# Side-chain replacements in a minibinder designed against a DUF3168 protein

The target was a DUF3168 domain-containing protein from Bacillota: MSPEQKVFTRLRRLCVNLFGADSVYDYLPPADVSYPFVFIGEQFAQTYREHKDGRNKDTQTTIHVWHNDYKKRGELSSMIHQIEDAIAKEFGVNGENYSSQIIVDNTTSVALMHGIIEPNIKI

The starting design was a 64-residue minibinder: GPRAVLDARFERSYRYRNPLGNLVYLFIFRVRYADGSEALWGVQVRFVLDDRRPRVEIVEFEVN

Backbone model:
Amino acid sequence: MSPEQKVFTRLRRLCVNLFGADSVYDYLPPADVSYPFVFIGEQFAQTYREHKDGRNKDTQTTIHVWHNDYKKRGELSSMIHQIEDAIAKEFGVNGENYSSQIIVDNTTSVALMHGIIEPNIKI
Amino acid sequence: GPRAVLDARFERSYRYRNPLGNLVYLFIFRVRYADGSEALWGVQVRFVLDDRRPRVEIVEFEVN
């Protein structure tokens, strides 16, 4: 298993430990998915970075948190905080977070909140 | 009132499927204003399959 795949597996496990296996997806969930849920999957990620010298790699895995109740922004924020805290405990100095954002999407028939977490894990 | 924009700098982008199955490109910009303040703005480009061809939706929003 590559170092990148090992990091992905550890990140997925952290999310499962926090929220349960039924709330964590690495594939497109069914239309009747229960909210909130976590998505973590390389088939959607495009945040990989190349280092100038090619010797040191940071892995970029984007973690998505989705909620369909905009009145529960506190729940989404809590989930993001729990994930960030778990990453810091798991990876220590090698697990630096770059950013997290919450986006409210009002242009669909169902208002969705979208948390995006970009951990930067040194291999 | 609205603050005059001095500059907008690309920060990062994402590509993902939203829970409805739409392909989304999200672009994040750091916007500097004349009063010295800054904000992050997002631009979503969504490909919504509607009938036999994609419909494109573009939405701008301030990132909180």
């Amino acid at each position: 298993m590559s170092p990148e795949q090992k990091v992905f597996t550890r990140l997925r496990r952290l999310c499962v430990n926090l929220f349960g296996a039924d709330s964590v997806y690495d594939y497109l969930p069914p239309a009747d998915v229960s909210y909130p849920f976590v998505f973590i999957g390389e088939q959607f990620a495009q945040t990989y970075r190349e280092h100038k010298d090619g010797r040191n790699k940071d892995t970029q895995t984007t973690i998505h948190v989705w909620h369909n109740d905009y009145k529960k922004r506190g729940e989404l924020s809590s989930m993001i905080h729990q994930i960030e805290d778990a990453i810091a405990k798991e990876f220590g100095v090698n697990g630096e977070n770059y950013s997290s954002q919450i986006i409210v999407d009002n242009t669909t028939s169902v208002a969705l909140m979208h948390g995006i977490i970009e951990p930067n894990i040194k291999i | 009132g609205p603050r005059a924009v001095l500059d907008a700098r690309f920060e990062r982008s994402y590509r993902y499927r939203n829970p409805l199955g739409n392909l989304v490109y999200l672009f994040i910009f750091r916007v500097r204003y004349a009063d010295g303040s800054e904000a992050l703005w997002g631009v979503q480009v969504r490909f919504v399959l509607d009938d036999r061809r994609p419909r494109v939706e573009i939405v701008e929003f301030e990132v909180n």

The site lay across the target's strands and adjoining loops. On the binder's first strand, R12 formed a salt bridge with target E118, and Y16 rested against target H64, W66 and H114. In the following loop, P19 sat among target Y35, F37, W66 and L112, while residues nearer the binder's C-terminus reached target Q101, I103, D105 and T107.

All structures and outcomes were computed rather than measured, with each effect judged by comparing predicted interfaces. Each round began from the baseline, the best design up to that point. Residues belong to the binder unless marked as the target's.

(1) R15K altered a first-strand arginine that grazed target F44, A45 and Q46, and F61T replaced a loop phenylalanine lying against target I103. The pair outperformed the starting design in silico and became the baseline. T61 still met target I103 and K15 remained peripheral, although P19 lost contact with target Y35. A large ring seemed unnecessary at position 61, but neither replacement could be credited alone.

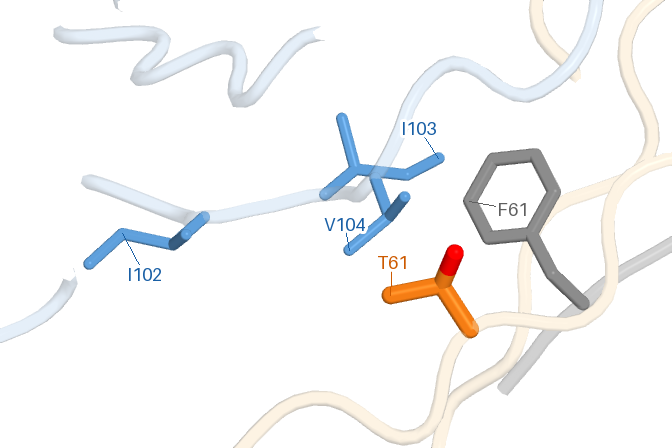
F61T beside target I102, I103 and V104, with the old side chain in gray, the new one in orange and target residues in blue. Here and below, any dashes link polar atoms that lie close in one sampled model; some don't hold up in repeat predictions, and the text doesn't count them.

(2) Y14V removed a first-strand tyrosine that rested on target I116 and E118. In silico, the variant outperformed the baseline and was carried forward. V14 touched only target I116. Hydrogen bonds appeared from Y16 to target D105 and from N18 to target T107, while N18 left target W66 and R12 lost a bond to target S99. A compact, strand-favoring valine may have let its neighbors settle more favorably.

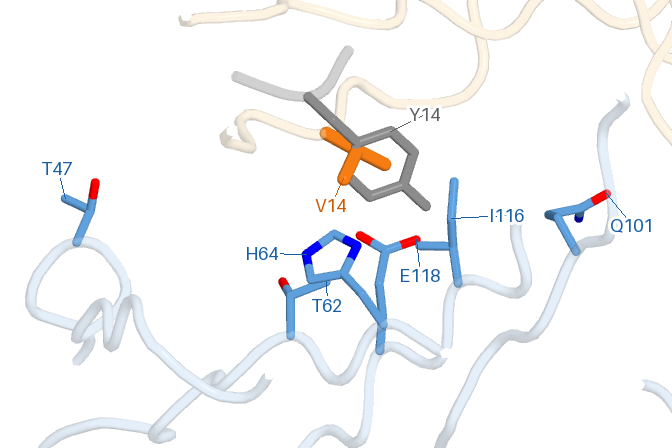
Y14V among target residues including H64, I116 and E118.

(3) R55T and V59S both fell on the fourth strand, where R55 had no consistent target contact and V59 brushed target V104 and N106. Together they outperformed the baseline in silico, and both were kept. T55 stayed clear of the target and S59 only skimmed target N106. New hydrogen bonds joined R12 to target Q101, the E60 backbone to target N106, and T61 to the backbone of target V104, suggesting an indirect benefit.

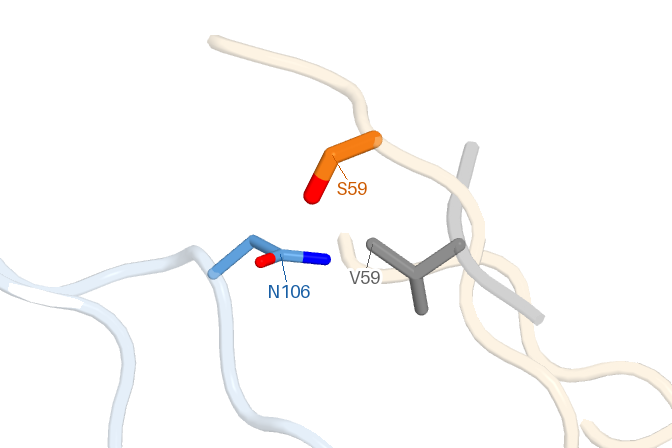
V59S near target N106, with the old binder laid onto the new pose.

(4) R12V replaced the arginine that paired with target E118 and hydrogen-bonded to target Q101, while G21L enlarged a second-strand glycine close to target L28. This design underperformed by a wide margin in silico and was discarded. It could not be placed reliably on the target. Either the lost charge pair or the loss of glycine's flexibility beside a loop could have been responsible.

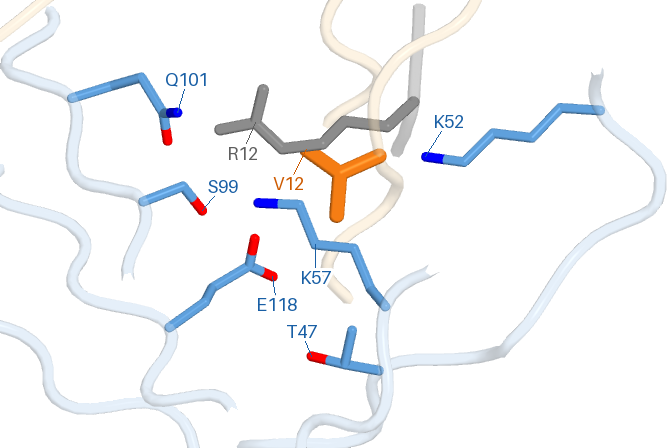
R12V with target residues including S99, Q101 and E118.

(5) R17V changed a first-strand residue whose backbone hydrogen-bonded to target E42. The result was about level with the baseline in silico, so R17 stayed. V17 lightly touched target W66, and K15 came away from target F44. The arginine side chain apparently contributed little that was essential.

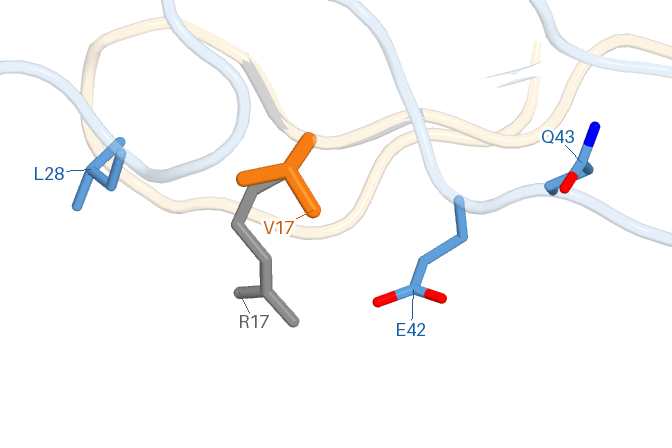
R17V near target L28, E42 and Q43.

(6) V24I lengthened a second-strand side chain in contact with target T107. It underperformed in silico and was dropped. I24 still met target T107, but N18 lost its hydrogen bond to that residue's backbone, and Q44 and E60 lost theirs to target N106. The extra bulk may have nudged this target loop away from its polar partners.

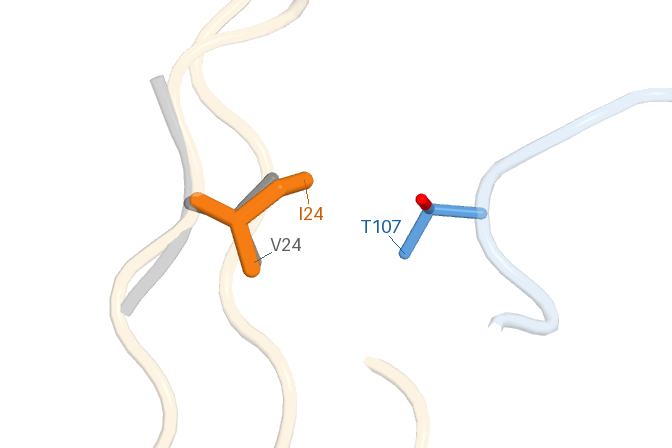
V24I beside target T107.

(7) V14P placed proline in the first strand, where valine lay against target I116. The variant underperformed the baseline in silico, and valine was retained. P14 met target E118 instead, while R12 lost its packing against that glutamate. Proline has no backbone amide hydrogen and probably distorted the strand.

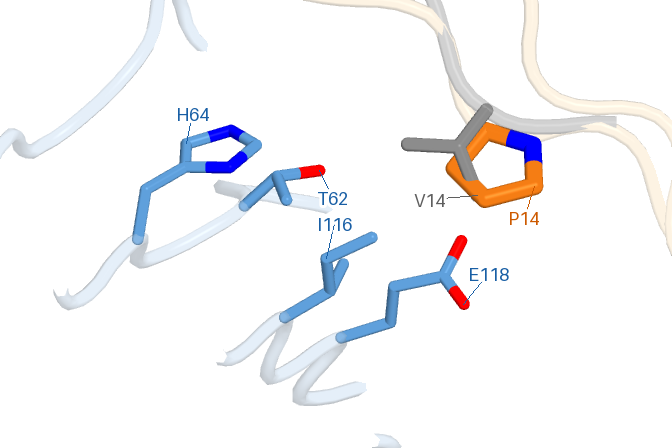
V14P with target T62, H64, I116 and E118.

(8) K15E reversed the charge of a first-strand lysine resting on target F44, and E62A shortened a loop glutamate at the fringe of target I102, I103 and V104. In silico, the pair roughly matched the baseline and was not adopted. E15 had no lasting contact, and A62 kept the same faint ones. Neither side chain seemed decisive in this pose.

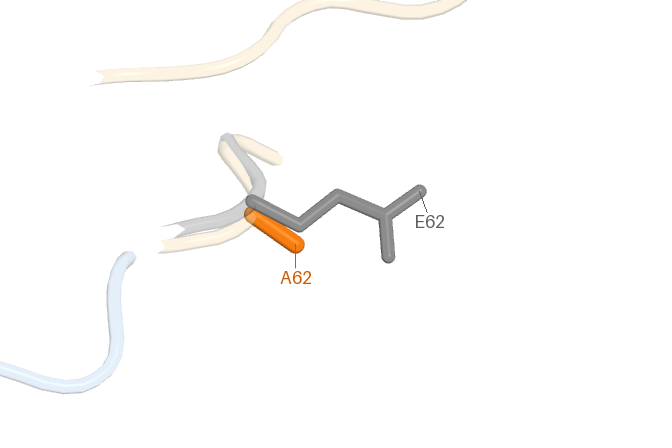
E62A, with no target residue close enough to be drawn.

(9) R17E and N18K changed neighbors on the first strand. The R17 backbone had bonded to target E42, while N18 had hydrogen-bonded to target T107 and leaned on target T108. The combination underperformed severely in silico and was rejected. No dependable arrangement of the complex emerged. Lysine may have been too long to reproduce asparagine's bonds, although the charge reversal at position 17 could also have mattered.

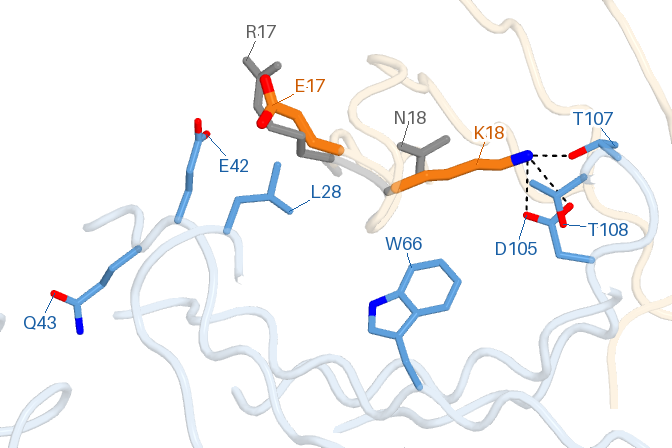
N18K and R17E with target residues including E42, W66, T107 and T108.

(10) P19M replaced the loop proline nestled among target F37, W66, T108 and L112. Alongside it, T61F restored phenylalanine where threonine touched target I103 and bonded to the backbone of target V104. The design underperformed in silico, leaving the baseline unchanged. M19 reached target P29 but left target W66 and T108, and F61 could not make threonine's hydrogen bond. Bonds to target N106 also disappeared, so the fit may have suffered at either position.

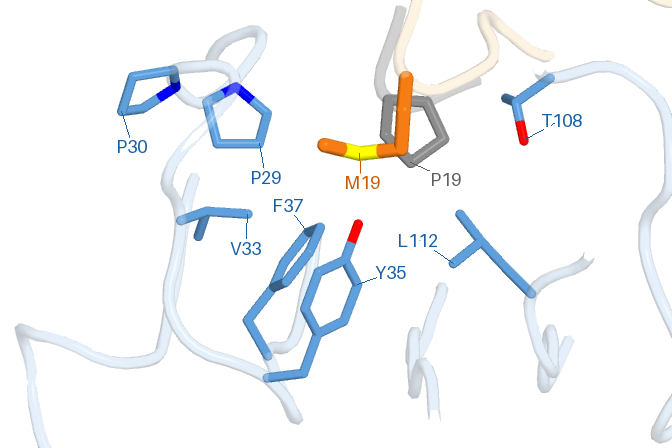
P19M among target residues including P29, F37, T108 and L112.

(11) R46H replaced a third-strand arginine that lay against target T107 and hydrogen-bonded to its backbone. Histidine outperformed arginine in silico and entered the baseline. H46 kept the packing without the bond, and the binder shifted. Y16 switched its hydrogen bond from target D105 to target H114, while N18 traded target T107 for target D105 and regained contact with target W66. The shorter side chain plausibly made room for this rearrangement.

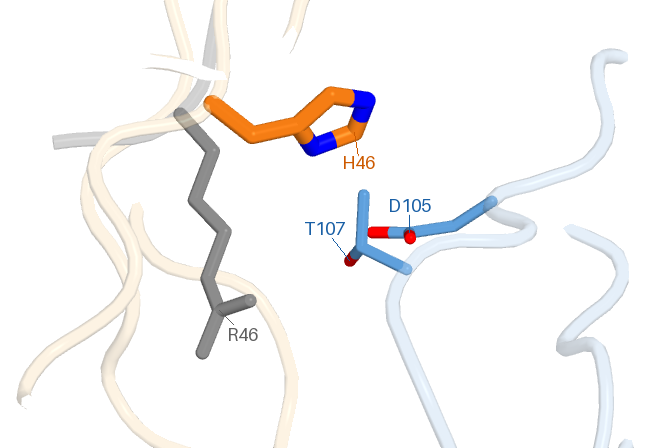
R46H beside target D105 and T107.

(12) A39G and Q44L both altered the third strand. A39 had no regular target partner, whereas Q44 rested on target I103 and hydrogen-bonded to the backbone of target V104. The variant underperformed heavily in silico and was set aside. L44 kept the packing but lost the bond, and new contacts from S59 and N64 did not compensate. That loss, a strand loosened by glycine, or both might explain the result.

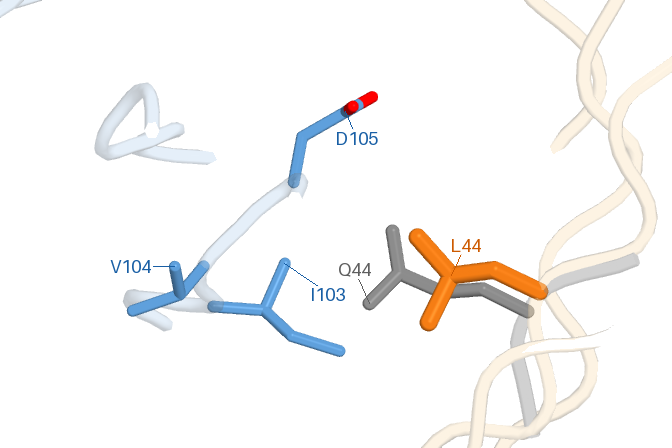
Q44L beside target I103, V104 and D105.

(13) P19A trimmed the loop proline touching target F37, W66 and L112. E62Q neutralized a loop glutamate that by now formed a salt bridge with target R73 and a backbone hydrogen bond with target I102. In silico, the pair greatly underperformed the baseline and was not kept. Its position on the target was uncertain, perhaps because a nonpolar anchor and a charge pair were weakened at once.

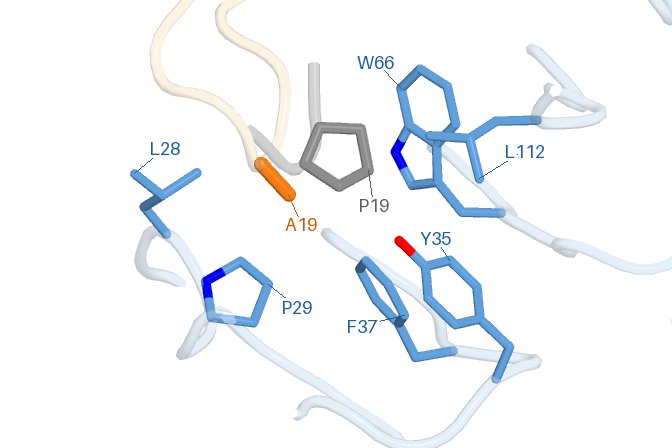
P19A near target F37, W66 and L112, with the variant laid onto the earlier design's pose.

(14) L20E introduced a charge where a loop leucine leaned on target T108. This single replacement underperformed by a large margin in silico, so leucine stayed. E20 retained that contact and added hydrogen bonds to target S109, while Y16 and N18 reverted to bonding with target D105 and T107, respectively. The cost of drawing a carboxylate out of water may have outweighed the added bonds.

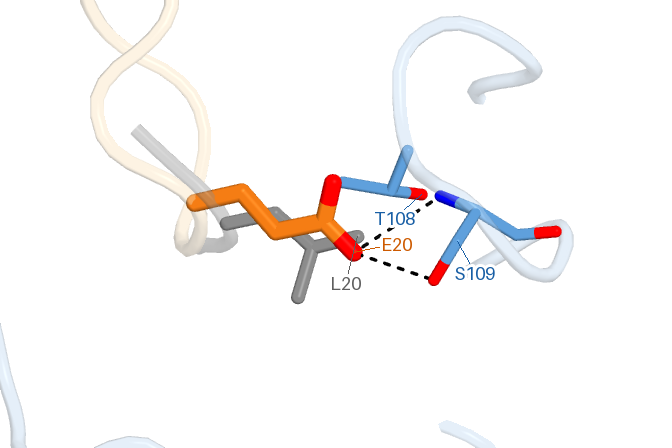
L20E beside target T108 and S109.

(15) L20E, again replacing the leucine against target T108, was combined with E60T at a fourth-strand position lacking any stable target contact. The design underperformed in silico and was discarded. E20 bonded to target S109, the T60 backbone bonded to target N106, and N18 left target W66 as the pose moved. The deficit was smaller than with L20E alone, so E60T may have partly offset it.

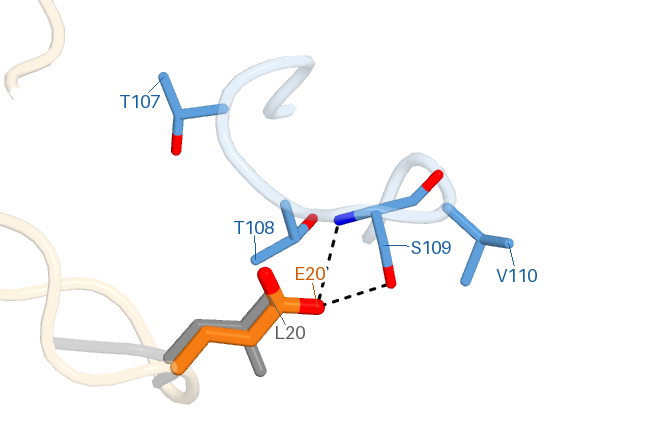
L20E with target T107, T108, S109 and V110.

(16) R12K accompanied L20E in this round. R12 had hydrogen-bonded to target S99 and Q101 and paired with target E118, and L20 had rested on target T108. The two underperformed the baseline in silico, and neither was kept. K12 preserved arginine's contacts, E20 again engaged target S109, and N64 gained contacts with target H81 and S100. Y16 and N18 held their partners here, so their rearrangement was unlikely to be the whole cost of glutamate.

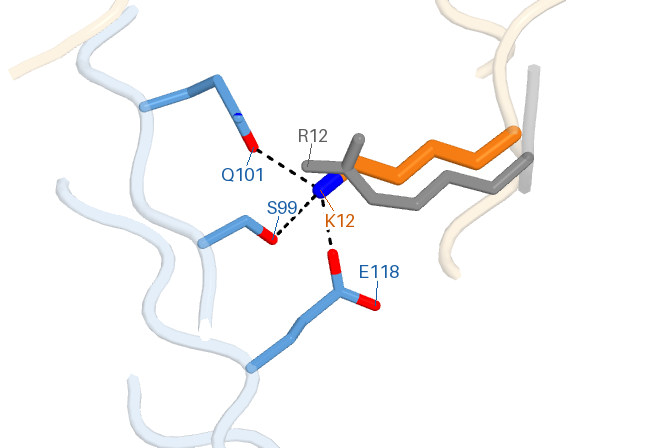
R12K with target S99, Q101 and E118.

(17) R12K was next paired with Q44L, changing the arginine that engaged target S99, Q101 and E118 and the glutamine that engaged target I103 and V104. In silico, the variant underperformed, and the baseline stood. K12 kept the same partners, but L44 lacked the bond to target V104, and L40 and T61 parted from target Q101. As in round 12, the missing bond was a plausible cause, though Q44L was never tested alone.

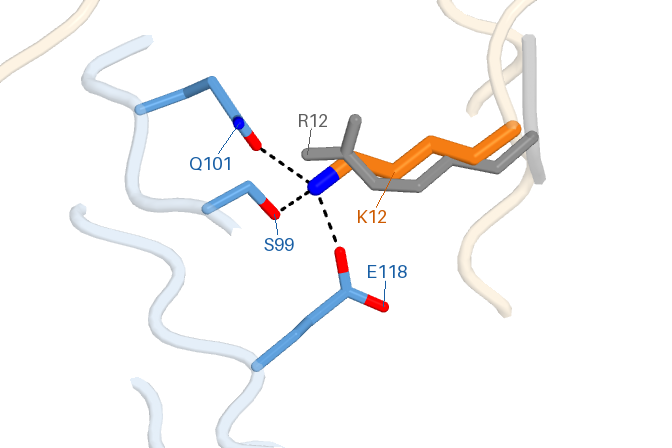
R12K beside target S99, Q101 and E118.

(18) L20E, at the contact with target T108, was joined by F47I at a third-strand position with no persistent target contact. The combination underperformed in silico and was not adopted. I47 remained off the interface, and E20 bonded to target S109. The binder shifted, losing the Y16 bond to target H114 and the packing of N18 and R12 against target W66 and E118, respectively. Glutamate was again the likeliest liability.

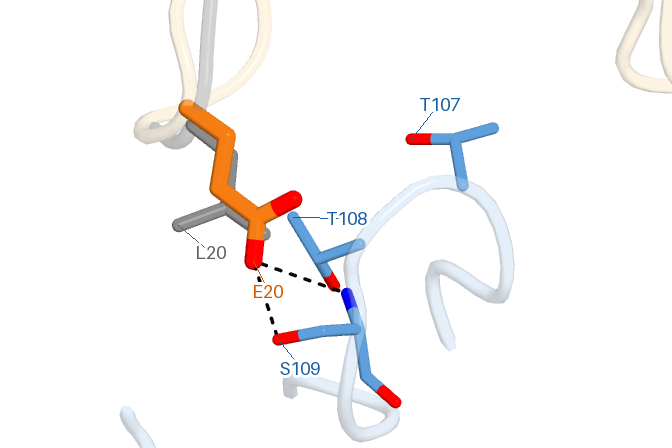
L20E near target T107, T108 and S109.

The best design overall came from round 11. It carried Y14V, R15K, R46H, R55T, V59S and F61T, had a confidently predicted interface, and far outperformed the starting design in silico.

Its sequence was: GPRAVLDARFERSVKYRNPLGNLVYLFIFRVRYADGSEALWGVQVHFVLDDRRPTVEISETEVN

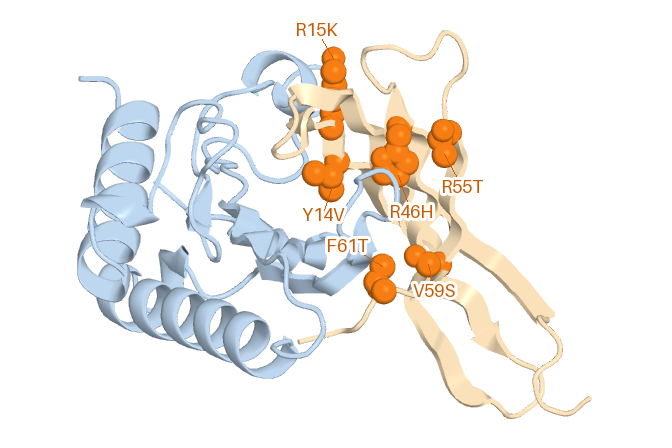
The whole final complex, with the target in pale blue, the binder in pale orange and side chains that differ from the start as orange spheres.

The predictions favored a binder whose first strand and following loop combined charge pairing with close packing. This meant a positive residue at position 12, with arginine retained, facing target E118; an aromatic Y16 against target H64, W66 and H114; and a short, polar N18 beside target D105. P19 occupied the patch formed by target F37, W66 and L112, and a nonpolar L20 lay on target T108. Along the target stretch from Q101 to T107, the favored design offered packing from L40, H46 and T61 and hydrogen bonds from Q44 and E57. E62 paired with target R73, and N64 bonded to target S77 and H81. Several of these roles were inferred from contacts and never isolated by a single replacement.

Smaller side chains were preferred where single replacements compared valine with tyrosine at position 14, histidine with arginine at 46, and valine with isoleucine at 24. The predictions disfavored proline at 14 and glutamate at 20, despite the latter's added hydrogen bonds. On the weaker evidence of paired replacements, they also argued against removing the positive charge at 12 or giving up N18, P19 or Q44.